The starting design was a 115-residue nanobody set against an acidic patch of a cupin domain-containing protein from Haladaptatus.

Target sequence: MTDPDPVVRRADDIEYEAVGAAEGMEKGVLIGDEQDAPNFAIRRFTLEPGAEVPEHTNEVEHEQYVLEGEYVVGIDGEEYEVEAGDSLLVPAGVVHWYRNESDVPGAFLCAVPNGDDEIRLV

Starting nanobody: QVQLVESGGGLVQAGGSLRLSCAASGFTIKNYLAAWYRQAPGKEREWVAAITSSDGRAKYADSVKGRFTISRDNAKNTVYLQMNSLKPEDTAVYYCYVLRVTAYWGQGTQVTVSA

Co-folded model of the target and the binder:
Amino acid sequence: MTDPDPVVRRADDIEYEAVGAAEGMEKGVLIGDEQDAPNFAIRRFTLEPGAEVPEHTNEVEHEQYVLEGEYVVGIDGEEYEVEAGDSLLVPAGVVHWYRNESDVPGAFLCAVPNGDDEIRLV
Amino acid sequence: QVQLVESGGGLVQAGGSLRLSCAASGFTIKNYLAAWYRQAPGKEREWVAAITSSDGRAKYADSVKGRFTISRDNAKNTVYLQMNSLKPEDTAVYYCYVLRVTAYWGQGTQVTVSA
Repeated sequence: MTDPDPVVRRADDIEYEAVGAAEGMEKGVLIGDEQDAPNFAIRRFTLEPGAEVPEHTNEVEHEQYVLEGEYVVGIDGEEYEVEAGDSLLVPAGVVHWYRNESDVPGAFLCAVPNGDDEIRLV
Repeated sequence: QVQLVESGGGLVQAGGSLRLSCAASGFTIKNYLAAWYRQAPGKEREWVAAITSSDGRAKYADSVKGRFTISRDNAKNTVYLQMNSLKPEDTAVYYCYVLRVTAYWGQGTQVTVSA
């Protein structure tokens, strides 16, 4: 396998899509499979005011950094209030959810290893 | 240089309508979550409406559902708030918000609804 070419993507070129399993979450893939990223992808997610993401699991872990706002994350039965500047680890297979009860949108970066990151509702 | 400029505020009688505009420059508004907020004197700022980036799905605060409509015209790089059946309690400064890389706020436009 050859090393991928260097790439810079501009903020305005990122396409966002609604996350079908969620109410009020959008996802933009910043660098990932389309750039031949060899080990992981970086995504940016947004949570509109009142957003609710139901309990689910993923086969791969998620490392997150909160970019904006404040919201609640449920991880393995515990609730965490997070705000801009916080970092999270959601281990593979662990039940988690999000709820933005703030009137300000939330946003976070999410790194995931290459592989199956399919959302499995509980 | 990123800028958001609101317009369309003013004085209106109860039951009337206004349309607010938020023109974006320095970036393409369609790629980002946009929202409207308002703040009445002596009160905390309150969320009014939001519109998603790509699919344009809208969400509203309960206090404005059925009366206000948020929309986006990507060709004009502008977000709108259509306000119908206005009530005196809608009196506030209205702010445009866009979550680009970080949050950006407009300067605000005054809406005054007289009895």

Nothing here was measured: the structures were predicted, and every judgment about binding was inferred from them. Residues are numbered sequentially along each chain, without an antibody scheme.

The nanobody's CDR1 loop met a helix at target A11 and D12. CDR2 hydrogen-bonded to target E26, and CDR3 reached target D12, R44, E68 and P105. Framework residues Y37 and W47 leaned on the target loop around D103. This design was the first reference, meaning the best so far, on which each step was built and against which it was judged.

Step 1 made T28R+L33Y+S54N+A103L. T28 and S54 had made backbone hydrogen bonds to target D12 and E26 respectively, L33 lay against target E48 and P105, and A103 grazed target E68. The variant came out behind in the prediction. It could not be placed reliably, so no contacts explained the loss.

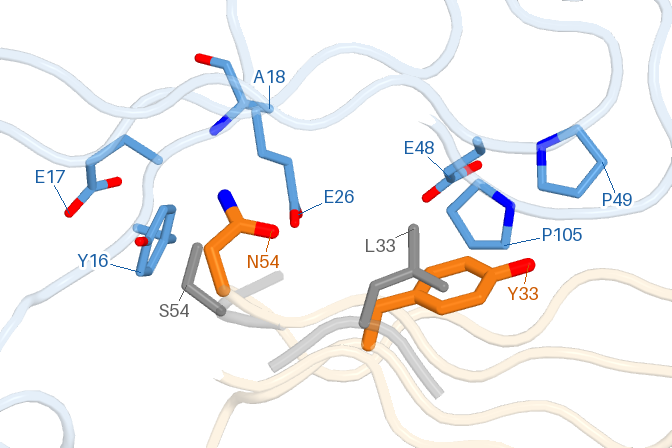
S54N and L33Y near target Y16, E17, A18, E26, E48, P49 and P105, with old side chains gray, new ones orange and target residues blue. In every panel, a dashed line is a polar contact in that particular model; the description keeps to bonds found in a majority of the models.

Step 2 tried T52S+S53A in CDR2, where T52 rested on target E26 and S53 hydrogen-bonded to it. The pair was predicted to strengthen binding and became the reference. A53 kept the backbone bond to E26 and settled against target Y16, while S52 only brushed the surface and binder K59 lost its bond to target G50. A methyl group beside an aromatic ring may have helped, though neither substitution was tested alone.

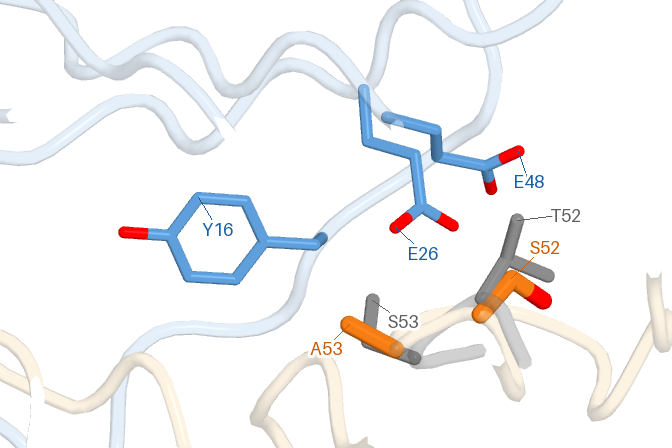
S53A and T52S with target Y16, E26 and E48.

In step 3, R57H+Y97P replaced an arginine now salt-bridged to target E48 and a tyrosine lying on target P105. The modelled interface deteriorated sharply, leaving no dependable pose. Histidine is usually uncharged, and proline may have disturbed the strand leading into CDR3.

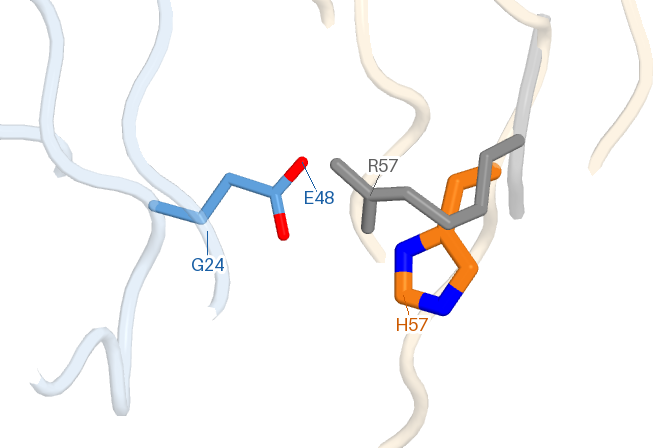
R57H with target G24 and E48.

Step 4 combined Y32Q+S52V+R57M+Y97R. Y32 had hydrogen-bonded to target A11 and D12, S52 made only light contact, and R57 and Y97 met target E48 and P105. This design fell far behind in the prediction, its placement uncertain. Disturbing several separate contacts at once was a plausible cause.

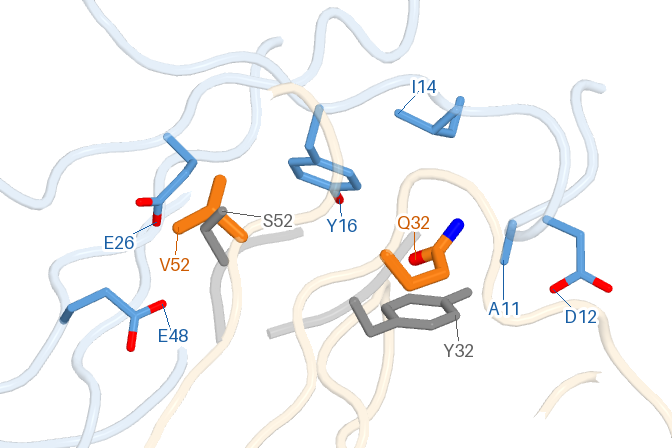
Y32Q and S52V with target A11, D12, I14, Y16, E26 and E48.

Step 5, Y32K+L99Q, changed the tyrosine at the target helix and a CDR3 leucine nestled against target T46 and E68. It was predicted to weaken binding greatly, and no clear arrangement emerged. The flexible polar replacements may have fitted less well than the ring and the leucine.

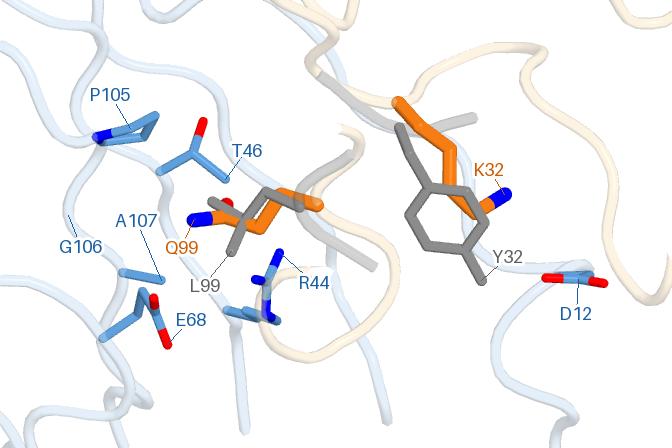
L99Q and Y32K with target D12, R44, T46, E68, P105, G106 and A107.

Step 6 exchanged two CDR1 aromatics through F27I+Y32I. F27 had merely skimmed target D12, whereas Y32 was bonded to it. Predicted binding was much weaker, with the docking unresolved. Isoleucine cannot make side-chain hydrogen bonds, which may have mattered at position 32, although losing F27 could also have reshaped the loop.

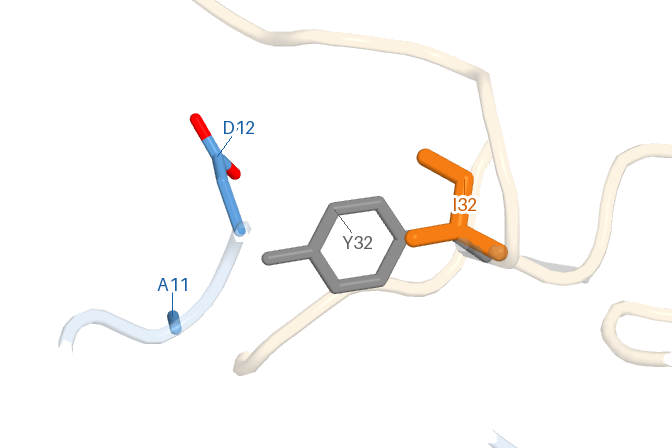
Y32I with target A11 and D12.

Step 7 introduced N31L+A53L+S54Y+L99V. N31 had bonded to the backbone of target D12 and I14, A53 and S54 covered target Y16, E17 and E26, and L99 met target T46 and E68. The prediction put the variant far behind, without a trustworthy pose. Crowding in CDR2 or loss of the asparagine's bonds could have contributed.

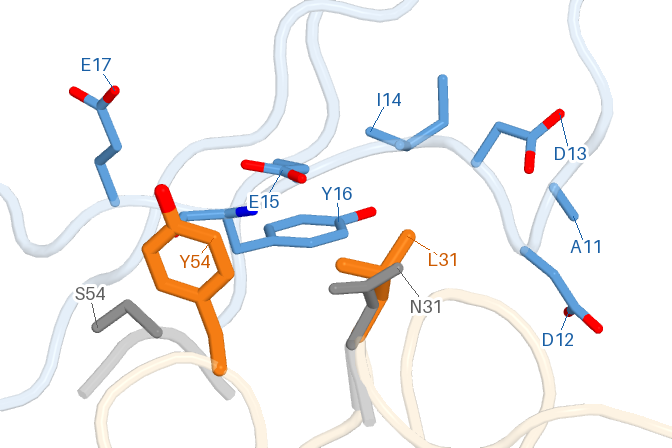
N31L and S54Y, laid onto the earlier design's pose, with target A11, D12, D13, I14, E15, Y16 and E17.

Step 8 was F27Y+N31D+S54A+R100K. F27, N31 and R100 all lay at target D12, the arginine forming a salt bridge, while S54 touched target E17 and E26. The modelled interface deteriorated badly, and its geometry was uncertain. One suspect was the new aspartate, which added negative charge beside an acidic stretch of the target.

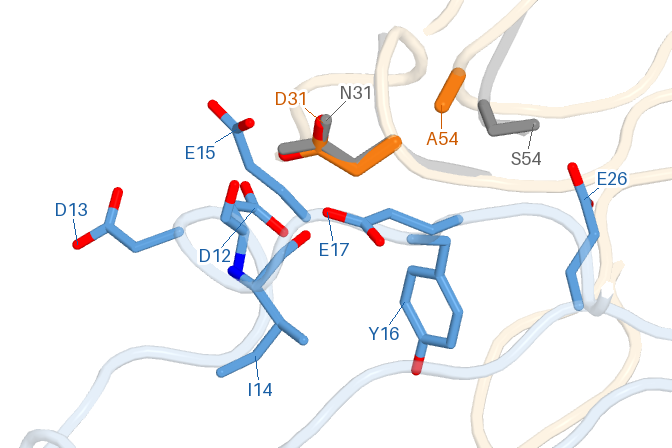
S54A and N31D, laid onto the earlier design's pose, with target D12, D13, I14, E15, Y16, E17 and E26.

In step 9, T102Y+A103V enlarged two CDR3 residues by target E68, which T102 grazed and A103 rested against. The pair came out far behind in the prediction. Y102 found no steady partner and V103 kept the existing contact, so the added bulk brought no evident benefit. The contacts did not explain the size of the drop.

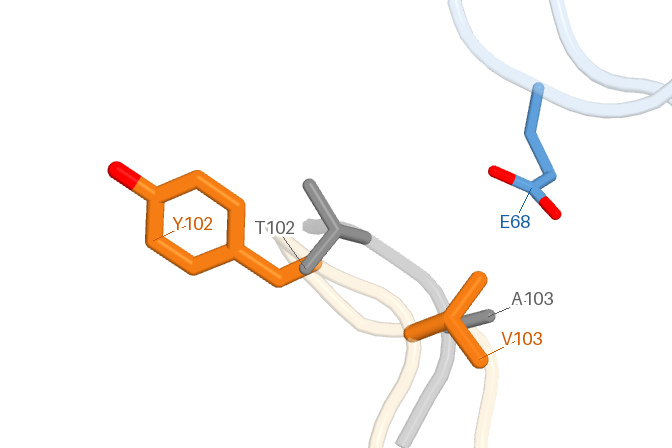
A103V and T102Y with target E68.

Step 10 made K59R+L99F. K59 had bonded to the backbone of target P49, and L99 sat on target T46 and E68. Binding was predicted to weaken substantially. Yet R59 added a salt bridge to target E48, and F99 spread onto target R44 and A107. Elsewhere, binder T28, A53 and S54 lost contacts with target D12, Y16 and E26 respectively, suggesting that local gains had come at the expense of the overall fit.

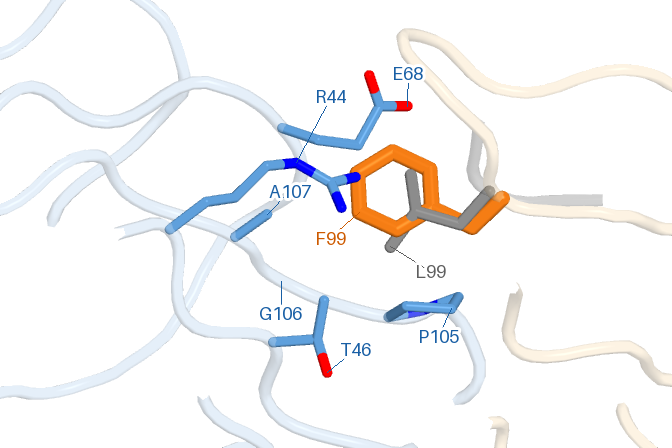
L99F with target R44, T46, E68, P105, G106 and A107.

Step 11, N31Q+A53G, lengthened the residue bonded to target D12 and I14 and removed the methyl resting on target Y16. The modelled interface deteriorated markedly. Q31 lay against target E15 without those bonds, and G53 scarcely reached target E26. Both changes probably loosened a close fit.

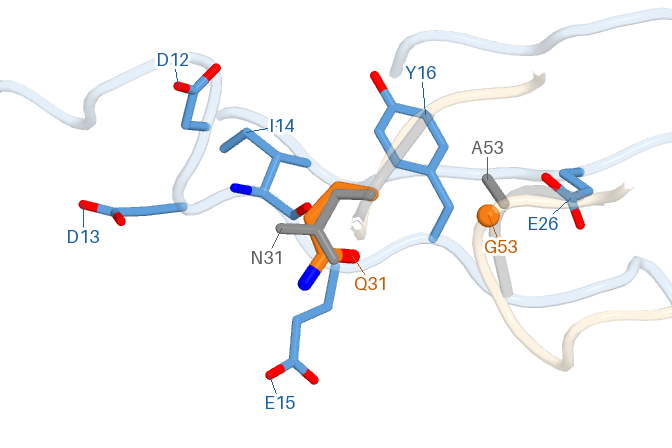
N31Q and A53G with target D12, D13, I14, E15, Y16 and E26.

Step 12 tested Y32K+L33V+R57S+R100I. Y32 and R100 had held target D12, L33 lay on target E48 and P105, and R57 paired with that same E48. The design trailed far behind in the prediction and had no settled orientation. Removing both salt bridges without compensation may have been part of the reason.

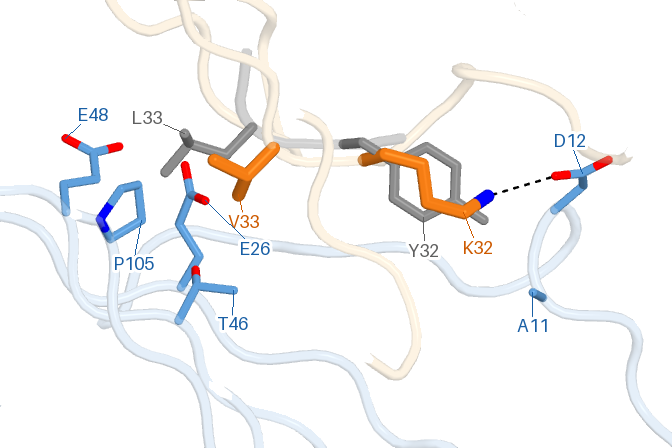
Y32K and L33V with target A11, D12, E26, T46, E48 and P105.

Step 13 used Y32L+L33N+K59E+R100W, altering the contacts of Y32 and R100 at the target helix, L33 at target E48 and P105, and K59 at target P49. A large loss of binding was predicted, and the complex remained ill-defined. Repulsion between binder E59 and target E48 was one possibility among several.

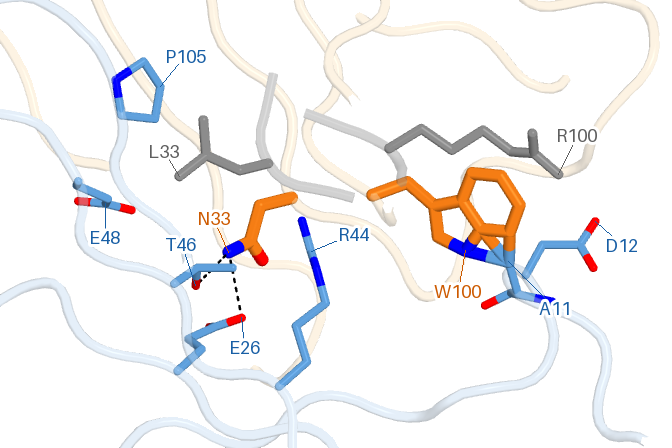
L33N and R100W with target A11, D12, E26, R44, T46, E48 and P105.

In step 14, N31Q+Y97I changed the asparagine bonded to target D12 and I14 and the ring covering target P105. The result was a much poorer modelled interface. Q31 kept the bond to D12 but not I14, and I97 hardly reached P105. New hydrogen bonds elsewhere did not compensate. Aromatic rings sit well against proline, so losing Y97 may have been costly.

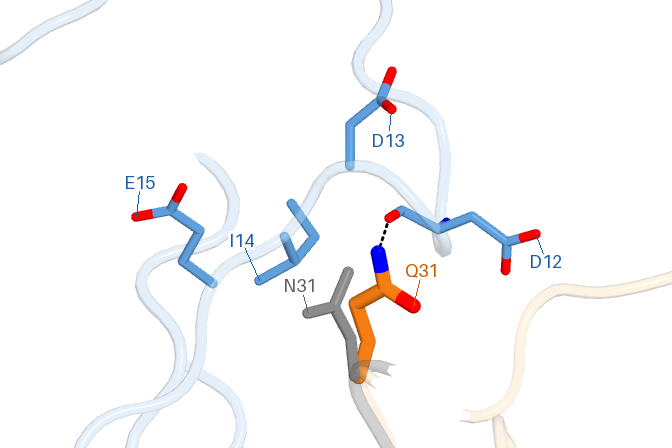
N31Q with target D12, D13, I14 and E15.

Step 15 made S54G+A103S. S54 had leaned on target E17 and bonded to target E26, while A103 touched target E68. The variant came out behind in the prediction. S103 gained a hydrogen bond to E68, but G54 only skimmed target Y16, and binder R57 lost its salt bridge. Reduced contact along CDR2 probably outweighed the new bond.

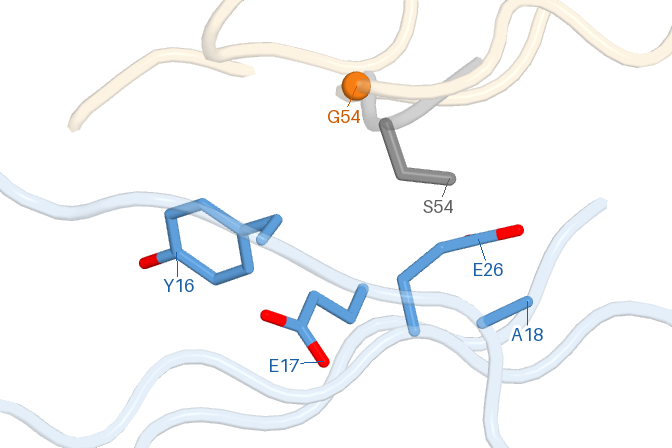
S54G with target Y16, E17, A18 and E26.

Step 16 combined Y32R+L33I+S54A+R100Y. Y32 had bonded to target A11 and D12, L33 lay on target E48 and P105, S54 met target E17 and E26, and R100 engaged target D12 and R44. The set was predicted to strengthen binding and became the new reference.

R32 bonded to the backbone of target A11 and I14 and lay along target Y16, while binder N31 shifted toward target E15 and Y16. Y100 covered target A11 and D12, hydrogen-bonded to the latter and kept the backbone bond to target R44. I33 preserved the leucine's contacts, and A54 rested on target E17 and A18, giving up the serine's bonds. Y100 seemed to inherit the old role of Y32, perhaps freeing CDR1 to reach farther, but no single substitution could be credited.

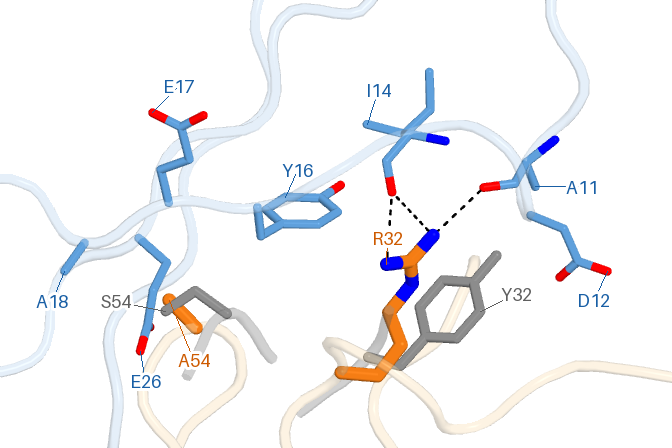
S54A and Y32R with target A11, D12, I14, Y16, E17, A18 and E26.

Step 17 applied F27Q+I33L. F27 had no steady target contact, and I33 touched target E48 and P105. The modelled interface deteriorated severely. L33 retained only P105, and binder N31 lost its hold on target E15 and Y16, despite added contacts from binder T28 and A103. Since leucine had served at position 33 in earlier references, F27 may have been supporting CDR1 from within.

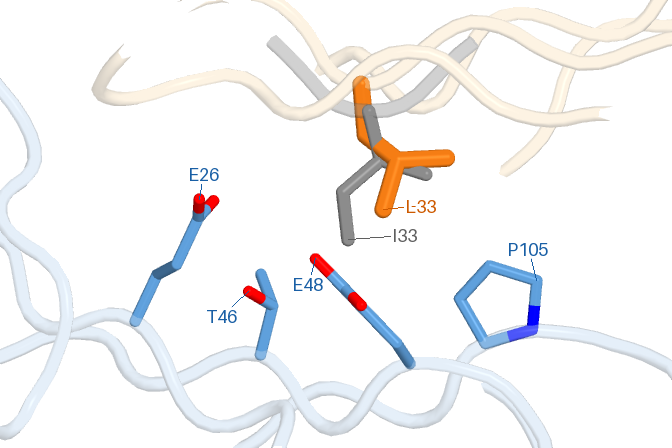
I33L with target E26, T46, E48 and P105.

Step 18 tried F27D+I33F+A54Y+Y100F. F27 lay off the interface, I33 met target E48 and P105, A54 met target E17 and A18, and Y100 held the target helix. This variant came out far behind in the prediction. F33 and Y54 kept their predecessors' partners and some contacts appeared elsewhere, but F100 only grazed target R44, and binder N31 again lost target E15 and Y16. The missing hydroxyl at position 100 and a disturbed CDR1 were both plausible causes.

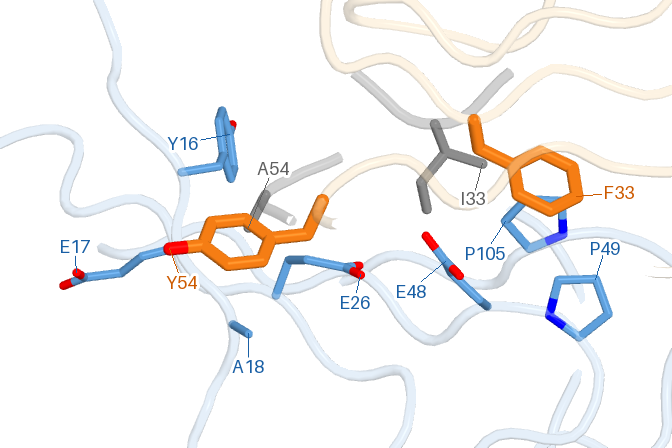
A54Y and I33F with target Y16, E17, A18, E26, E48, P49 and P105.

The best design overall was the reference from step 16, carrying Y32R+L33I+T52S+S53A+S54A+R100Y. It came out far ahead of the start in the prediction, with a confidently modelled interface.

Final nanobody: QVQLVESGGGLVQAGGSLRLSCAASGFTIKNRIAAWYRQAPGKEREWVAAISAADGRAKYADSVKGRFTISRDNAKNTVYLQMNSLKPEDTAVYYCYVLYVTAYWGQGTQVTVSA

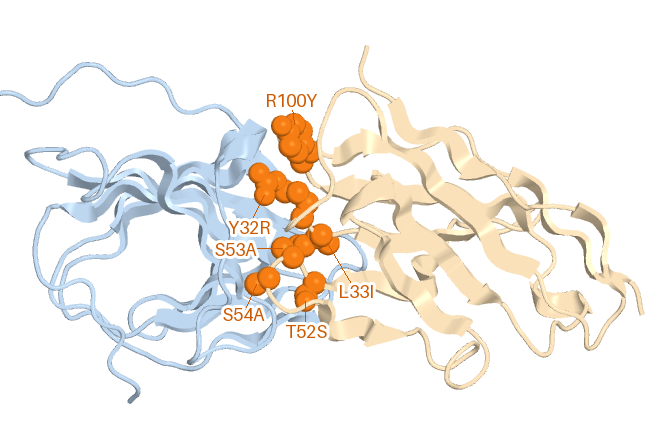
The whole final complex, with the target pale blue, the binder pale orange and side chains that differ from the start as orange spheres.

Although the site was acidic, the predictions favored close fit and hydrogen bonds, many to the target's backbone, over simply adding salt bridges. Along target A11 to Y16, they favored a trio on the binder: a short amide at 31, arginine at 32 and tyrosine at 100. CDR2 did best with small side chains at 52 to 54, including alanines facing target E17, A18 and E26. Medium aliphatic residues suited binder position 33, against target E48 and P105, and position 99, against target T46 and E68. Binder aromatics Y37, W47, Y97 and W105 covered the target loop from D103 to P105, though only Y97 was varied.

The predictions disfavored designs with glycine or bulky residues at binder positions 53 and 54, added bulk at 99, 102 or 103, acidic residues at 31 or 59, or replacements of F27 or Y97. Every substitution came with others, so these preferences applied to combinations. Most notably, Y32 was replaced with a predicted gain only in the design that also put a tyrosine at position 100.